Nanobody design against a Campylobacterales plasmid stabilization protein

The target was a plasmid stabilization protein from Campylobacterales, or possibly one domain of it. Its binding site was a hydrophobic patch on a set of strands, edged by charged residues and extending into nearby loops and a helix.

Target sequence: MLYKLIVQKKVMKFINKRTPKDKQNIDTKLKLLKSNPYPNNSLDIKKLTHSPFYRPRINNYRFIYEIIDEELVILMVDGDNRGDVY

Starting nanobody: EVQLVESGGGLVQPGGSLTLSCAASGFTFPPSYAAWYRQAPGKKRELVAYIFSDDDIFYMKSVKGRFTISRDNAKNSVYLQMNSLRAEDTAVYYCAAFTGWWIYFYWGQGTLVTVSS

All structures were modeled, and the effects on binding are computed estimates that no experiment has tested. Numbering is sequential along each chain and follows no antibody scheme.

In the starting model, the binder's Y33 in CDR1, Y50, F52 and F58 in CDR2, and F98 and F105 in CDR3 covered target P52, F53, I64, I68, L75 and V77. At the polar edges, binder D54 and D56 met target Q8 and K9, while W101 reached target R62 and D80. The framework also took part, with Y37 hydrogen bonding to target E66 and L47, M60 and K61 lying against target I68 and E71. Each mutant was made from, and compared with, the parent sequence, meaning the best design up to that point.

1. W101Y replaced the CDR3 tryptophan that lay against target R62 and D80 and hydrogen bonded to D80. Predicted binding was essentially unchanged, and the parent sequence was kept. The tyrosine found no stable partner, suggesting that the tryptophan's contacts contributed little.

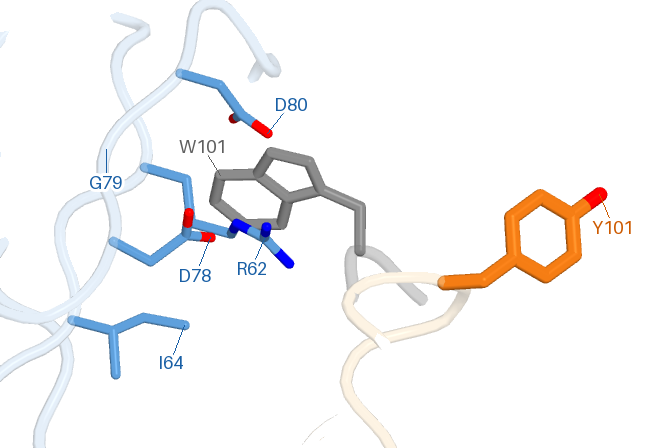
W101Y, with the old side chain in gray, the new one in orange, and target R62, I64, D78 and D80 in blue. Only one of the repeated predictions is pictured each time, with dashes for its possible hydrogen bonds; the discussion ignores those that don't recur across predictions.

2. D56I+W102Y changed an aspartate resting on target K9 and a CDR3 tryptophan that grazed target R62. The mutant was level with the parent sequence by the score and was set aside. I56 only brushed K9, Y102 made no lasting contact, and binder W101 lost its hold on R62 and its bond to D80. Binder D54 traded target Q8 for the K9 backbone and binder S32 bonded to target K10, so gains may have offset losses.

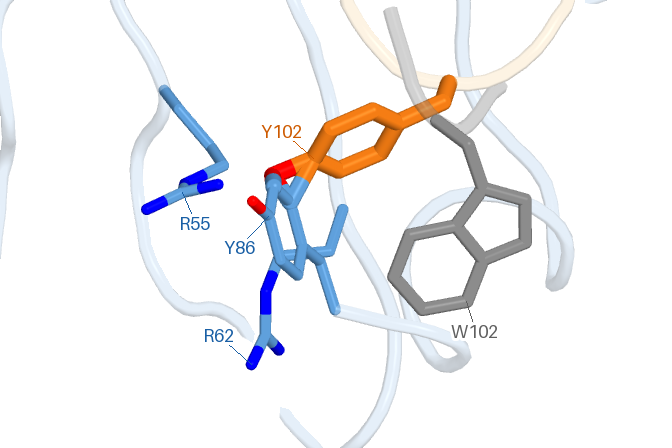
W102Y beside target R55, R62 and Y86.

3. Y50H put a smaller ring at a CDR2 position that leaned on target L75. This made no appreciable difference to predicted binding and was not retained. Histidine still reached L75, which apparently sufficed, although binder F98 and W101 lost contacts around target R62, D78 and D80.

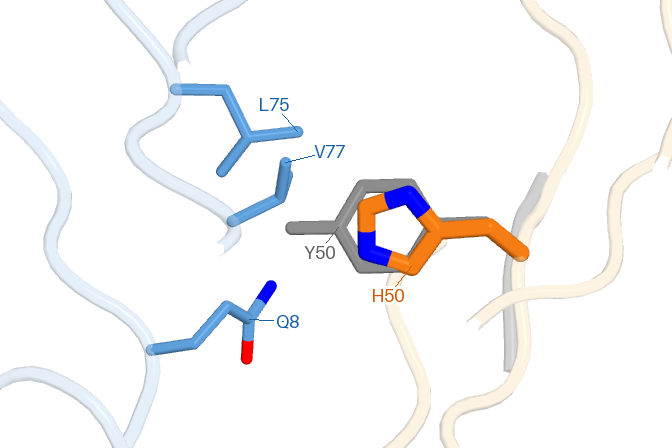
Y50H with target Q8, L75 and V77.

4. F98M+W101Y altered the phenylalanine covering target F53, I64 and D78, along with the tryptophan on R62 and D80. The result was a comparable predicted binder, so the parent sequence stood. M98 kept only F53, and Y101 lay against target R82. Fresh contacts from binder W102 to target V77 and D78, and from binder I103 to target Y86, may have compensated.

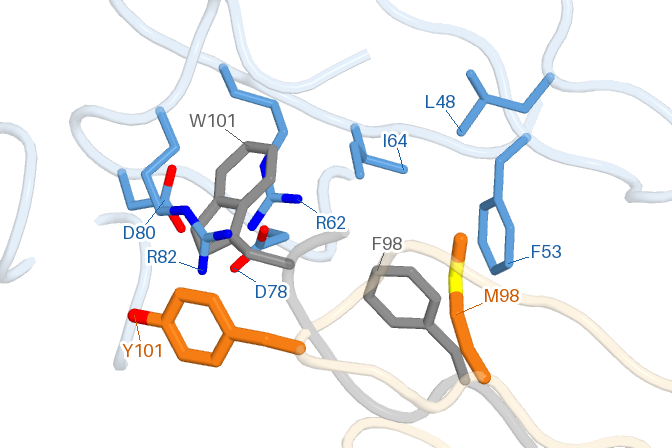
F98M+W101Y among target F53, R62, I64, D78, D80 and R82.

5. W101Y+F105I again removed the tryptophan from target R62 and D80, and also replaced the ring lying across target S51, P52 and F53. This mutant was predicted to bind more weakly and was dropped. It could not be placed reliably on the target, leaving its contacts unknown. Since W101Y alone had been neutral, F105I was the likely cause, perhaps because a branched side chain fitted that loop less well than a flat ring.

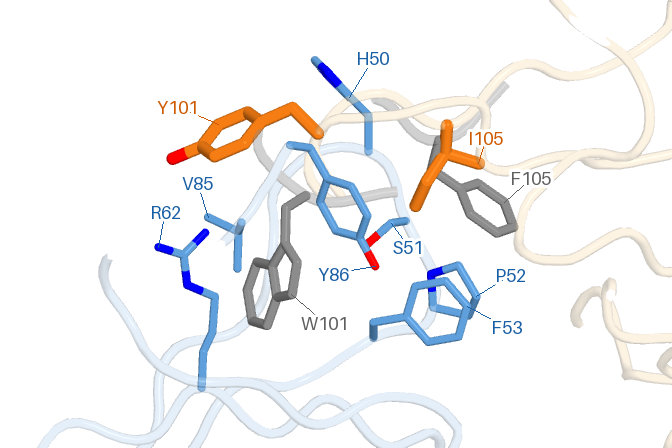
W101Y+F105I with target S51, P52, F53 and R62.

6. D54G+D56K removed two CDR2 aspartates, the first hydrogen bonded to target Q8 and the second touching K9. The pair gave a poorer predicted binder and was discarded. No dependable binding orientation emerged. A lysine facing target K9 and K10 could have been repelled, and glycine could have loosened the loop, but neither edit was tested alone.

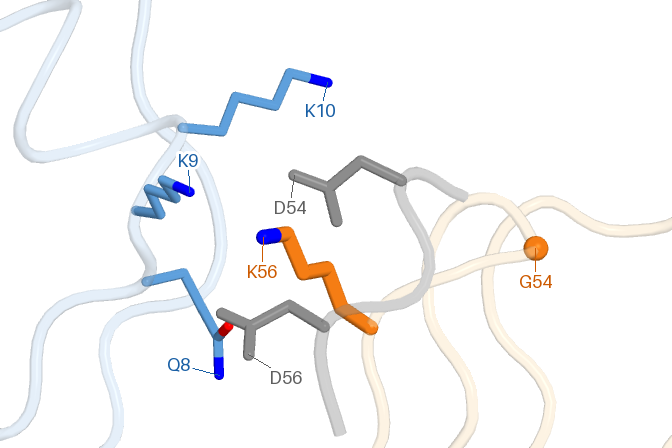
D54G+D56K near target Q8, K9 and K10.

7. D54E+W101S lengthened the acid bonded to target Q8 and shrank the residue on target R62 and D80. The score hardly moved, and neither edit was kept. The nanobody shifted, leaving E54 without a stable contact while S101 made a backbone hydrogen bond to R62. Binder Y50 took up a bond to Q8, which may have made good the loss.

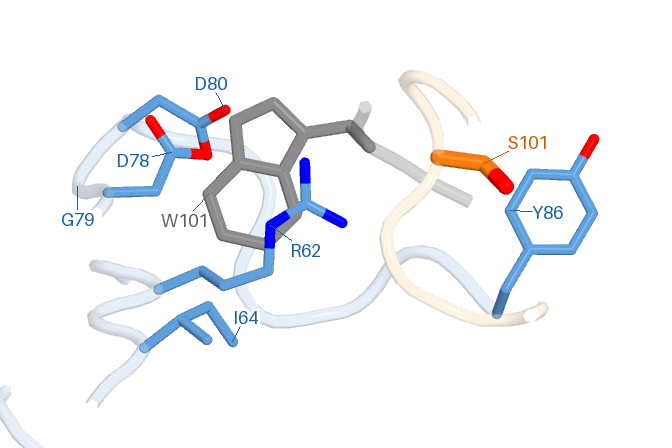
W101S with target R62, D78, D80 and Y86.

8. Y50D+S53K exchanged the tyrosine on target L75 for an acid and added lysine where serine had no regular partner. Predicted affinity stayed about the same, as did the choice of parent sequence. D50 sat near the like charge of target E66, K53 remained free, and binder W101 lost its bond to target D80. These contacts did not explain why the changes were tolerated.

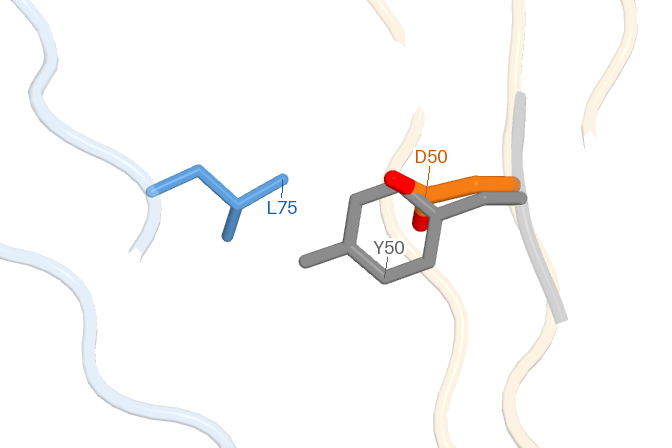
Y50D next to target L75.

9. W101R placed a positive charge where tryptophan had touched target R62 and D80. The mutant was predicted to bind more tightly and became the parent sequence. R101 only grazed target R82, while binder I103 gained a contact with target L48, leaving the improvement largely unexplained. Because tyrosine had brought no gain, something particular to arginine, perhaps its charge near the acidic D78 and D80, seemed a likelier reason than removal of the tryptophan.

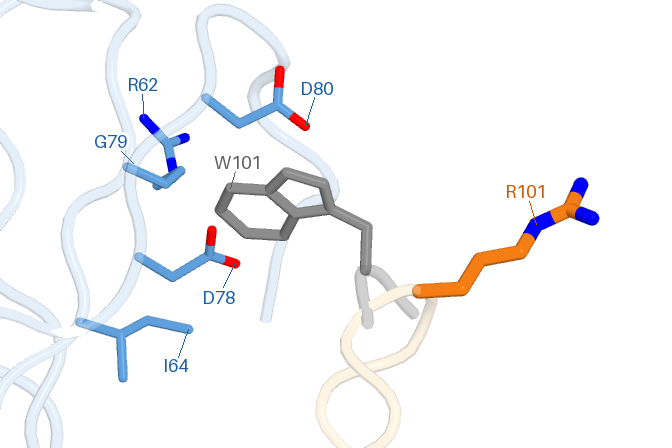
W101R beside target R62, I64, D78 and D80.

10. I57T+I103E replaced a CDR2 isoleucine with no persistent target contact and the CDR3 isoleucine on target L48. Superior by the score, this mutant took over as the parent sequence, with W101R still in place. E103 lay along target R55 and formed salt bridges with R55 and R82, and binder F98 settled against target I64. T57 had no stable partner. Charge pairing with the basic patch was the plausible explanation, although the edits were not separated.

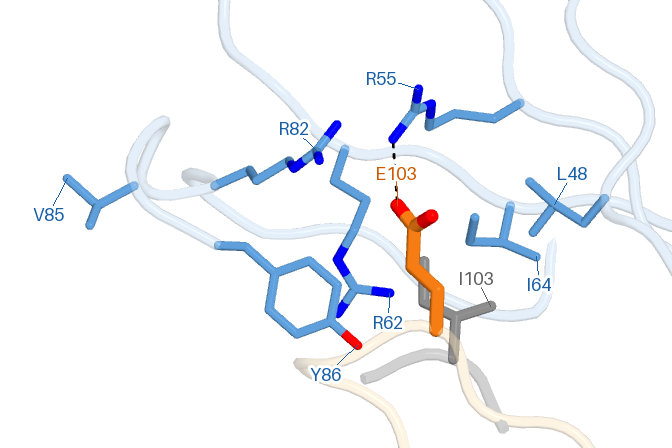
I103E among target L48, R55, R62 and R82.

11. F52Y+F58V added a hydroxyl to the ring on target Q8 and V77 and shortened the residue covering target I68 and L75. Weaker binding was predicted, and both edits were rejected. Y52 kept the same partners, but V58 no longer held the target, and binder M60 came away from target E71. Uncovering I68 and L75 probably mattered, though a cost from the hydroxyl could not be excluded.

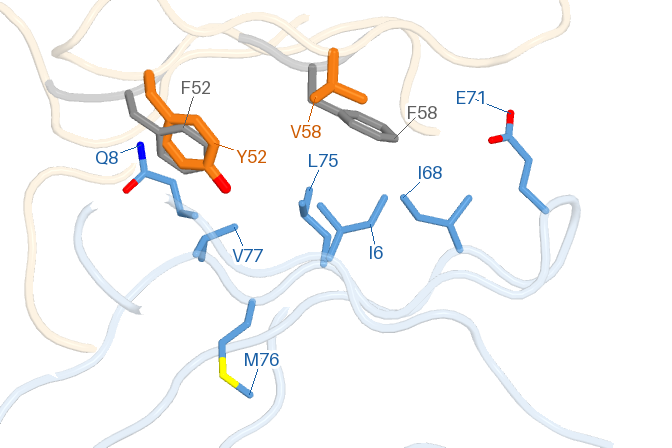
F52Y+F58V with target Q8, I68, E71, L75 and V77.

12. D54E+G100R extended the aspartate bonded to target Q8 and replaced a CDR3 glycine that skimmed target D78. The mutant was inferior by the score and went no further. In a shifted orientation, R100 lay on target Y86, E54 lost Q8, and binder Y33 lost its bond to target E66 and its contact with V77. D54E had been tolerated in mutant 7, hinting that arginine at 100 was the difficulty, though the background differed.

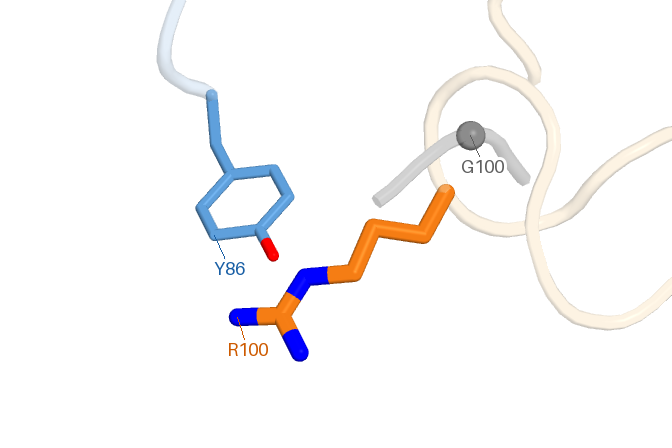
G100R with target Y86, the old binder superimposed on the new pose.

13. F52D substituted a small acid for the ring on target Q8 and V77. It was an equivalent predicted binder and was not adopted. D52 kept Q8 but not V77, while binder Y50 came against Q8 and hydrogen bonded to it. The neighboring tyrosine may thus have covered for the missing ring.

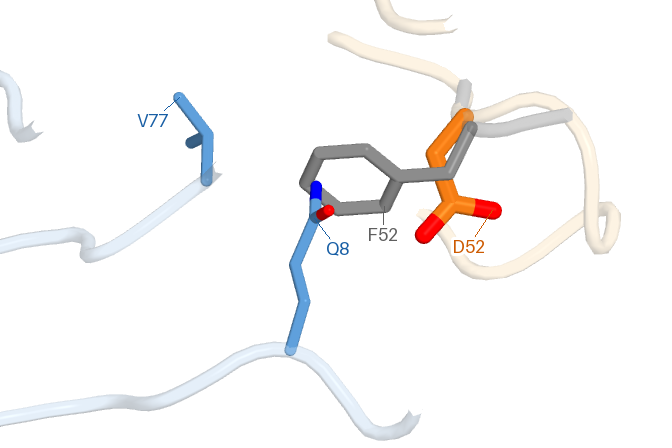
F52D beside target Q8 and V77.

14. D56E+Y104P lengthened the acid on target K9 and replaced a CDR3 tyrosine that had no consistent target contact. The combination was a poorer predicted binder, leaving the parent sequence in place. E56 moved to target Q8, P104 stayed unengaged, and binder W102 gained a contact with target R62. The contacts offered no clear cause, though proline might have strained the loop.

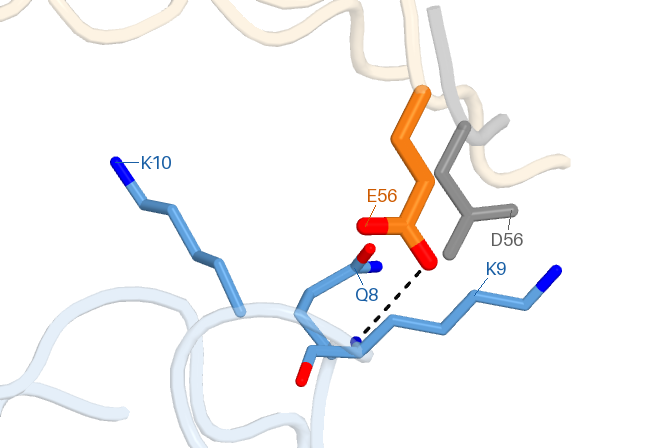
D56E with target Q8, K9 and K10.

15. F98L+F105L replaced two CDR3 rings, one on target F53, I64 and D78 and the other on S51, P52 and F53. The mutant was predicted to bind more weakly and was not kept. L98 retained only F53, whereas L105 lost F53 and made a backbone bond to target H50, which binder W107 released. Binder W102 gained contacts with target S51, R55 and R62, apparently too little to offset the thinner hydrophobic cover. Mutants 4 and 5 hinted that 105 was the more sensitive position.

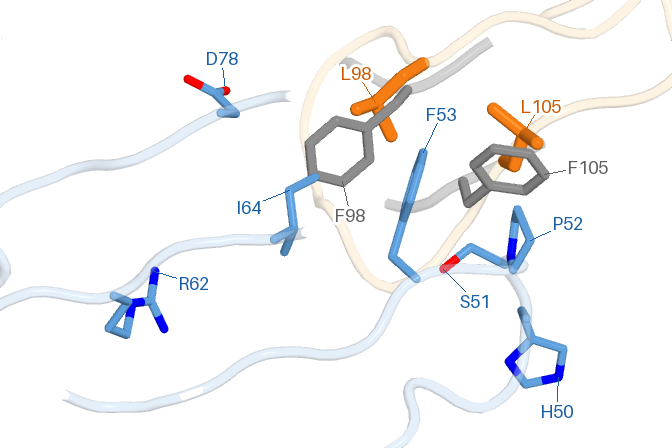
F98L+F105L against target H50, S51, P52, F53, I64 and D78.

16. Y33H changed the CDR1 tyrosine that rested on target F53 and V77 and hydrogen bonded to E66. This was a far better predicted binder, and it became the parent sequence. H33 bonded to target D78 instead, binder G100 added a backbone bond to the same residue, and binder D56 bonded to target Q8. Binder F98 withdrew from I64 and D78. The large gain probably came from giving D78 polar partners in place of a nonpolar ring.

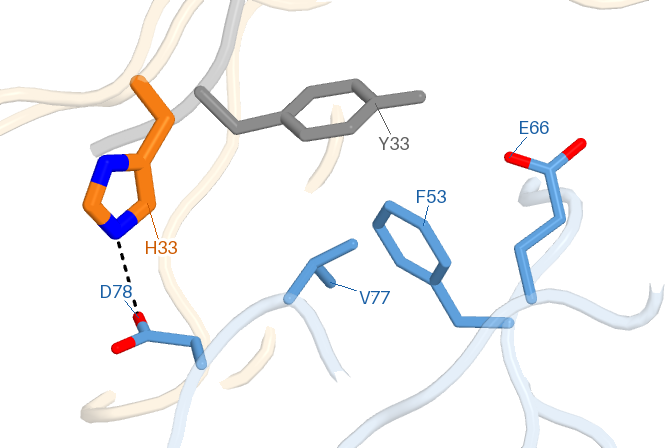
Y33H among target F53, E66, V77 and D78.

17. F52I put a branched aliphatic side chain in place of the ring on target Q8 and V77. Predicted binding was much the same, and the parent sequence was retained. I52 touched target Q8 and K10, binder D54 lost its bond to Q8, and binder H33 switched its bond from target D78 to the V77 backbone. The histidine's benefit therefore seemed not to depend on D78 alone.

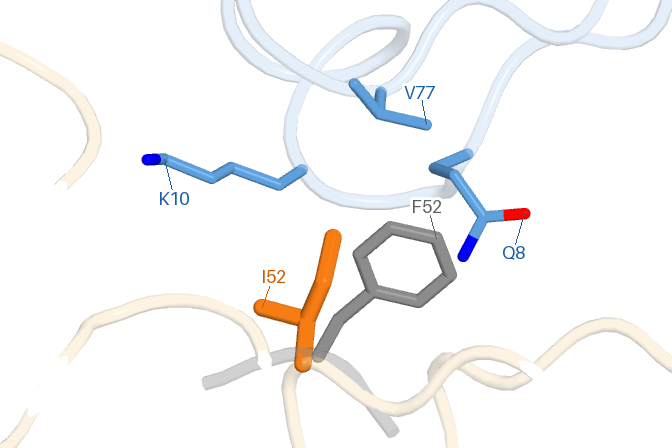
F52I with target Q8, K10 and V77.

The best design was mutant 16, which carried Y33H+I57T+W101R+I103E and was predicted to bind far more tightly than the starting nanobody.

Final sequence: EVQLVESGGGLVQPGGSLTLSCAASGFTFPPSHAAWYRQAPGKKRELVAYIFSDDDTFYMKSVKGRFTISRDNAKNSVYLQMNSLRAEDTAVYYCAAFTGRWEYFYWGQGTLVTVSS

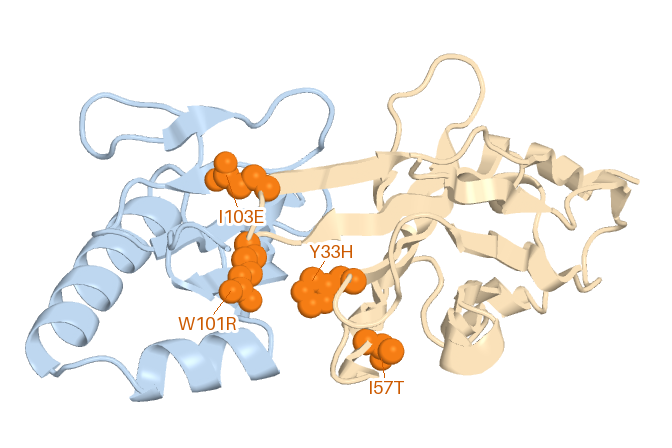
The final complex, with the target in pale blue, the binder in pale orange and the side chains that differ from the start as orange spheres.

Overall, the predictions favored an aromatic center surrounded by well-matched polar groups. In the final model, binder F105 covered target S51, P52 and F53, F58 covered I68 and L75, and F98 and Y50 shared F53 and V77. Binder Y37 and Y50 hydrogen bonded to target E66, while M60, K61 and W107 held the flanking regions, although no framework position was tested. Rings appeared most valuable at 58 and 105, with the caveat that both were edited only in pairs. Positions 50 and 52 were permissive, and 98 accepted methionine alongside W101Y.

The predicted gains came with polar side chains. The favored binder had histidine at 33, joining its own T99 and G100 in hydrogen bonding to target D78. It also had arginine at 101, which in the final model formed a salt bridge with target D80, and glutamate at 103, paired with target R55. Its aspartates at 54 and 56 suited target Q8, K9 and K10, though each could be replaced in some combinations. On the evidence of paired edits, the predictions argued against smaller aliphatic residues at 58 or 105, glycine and lysine together at 54 and 56, arginine at 100 and proline at 104.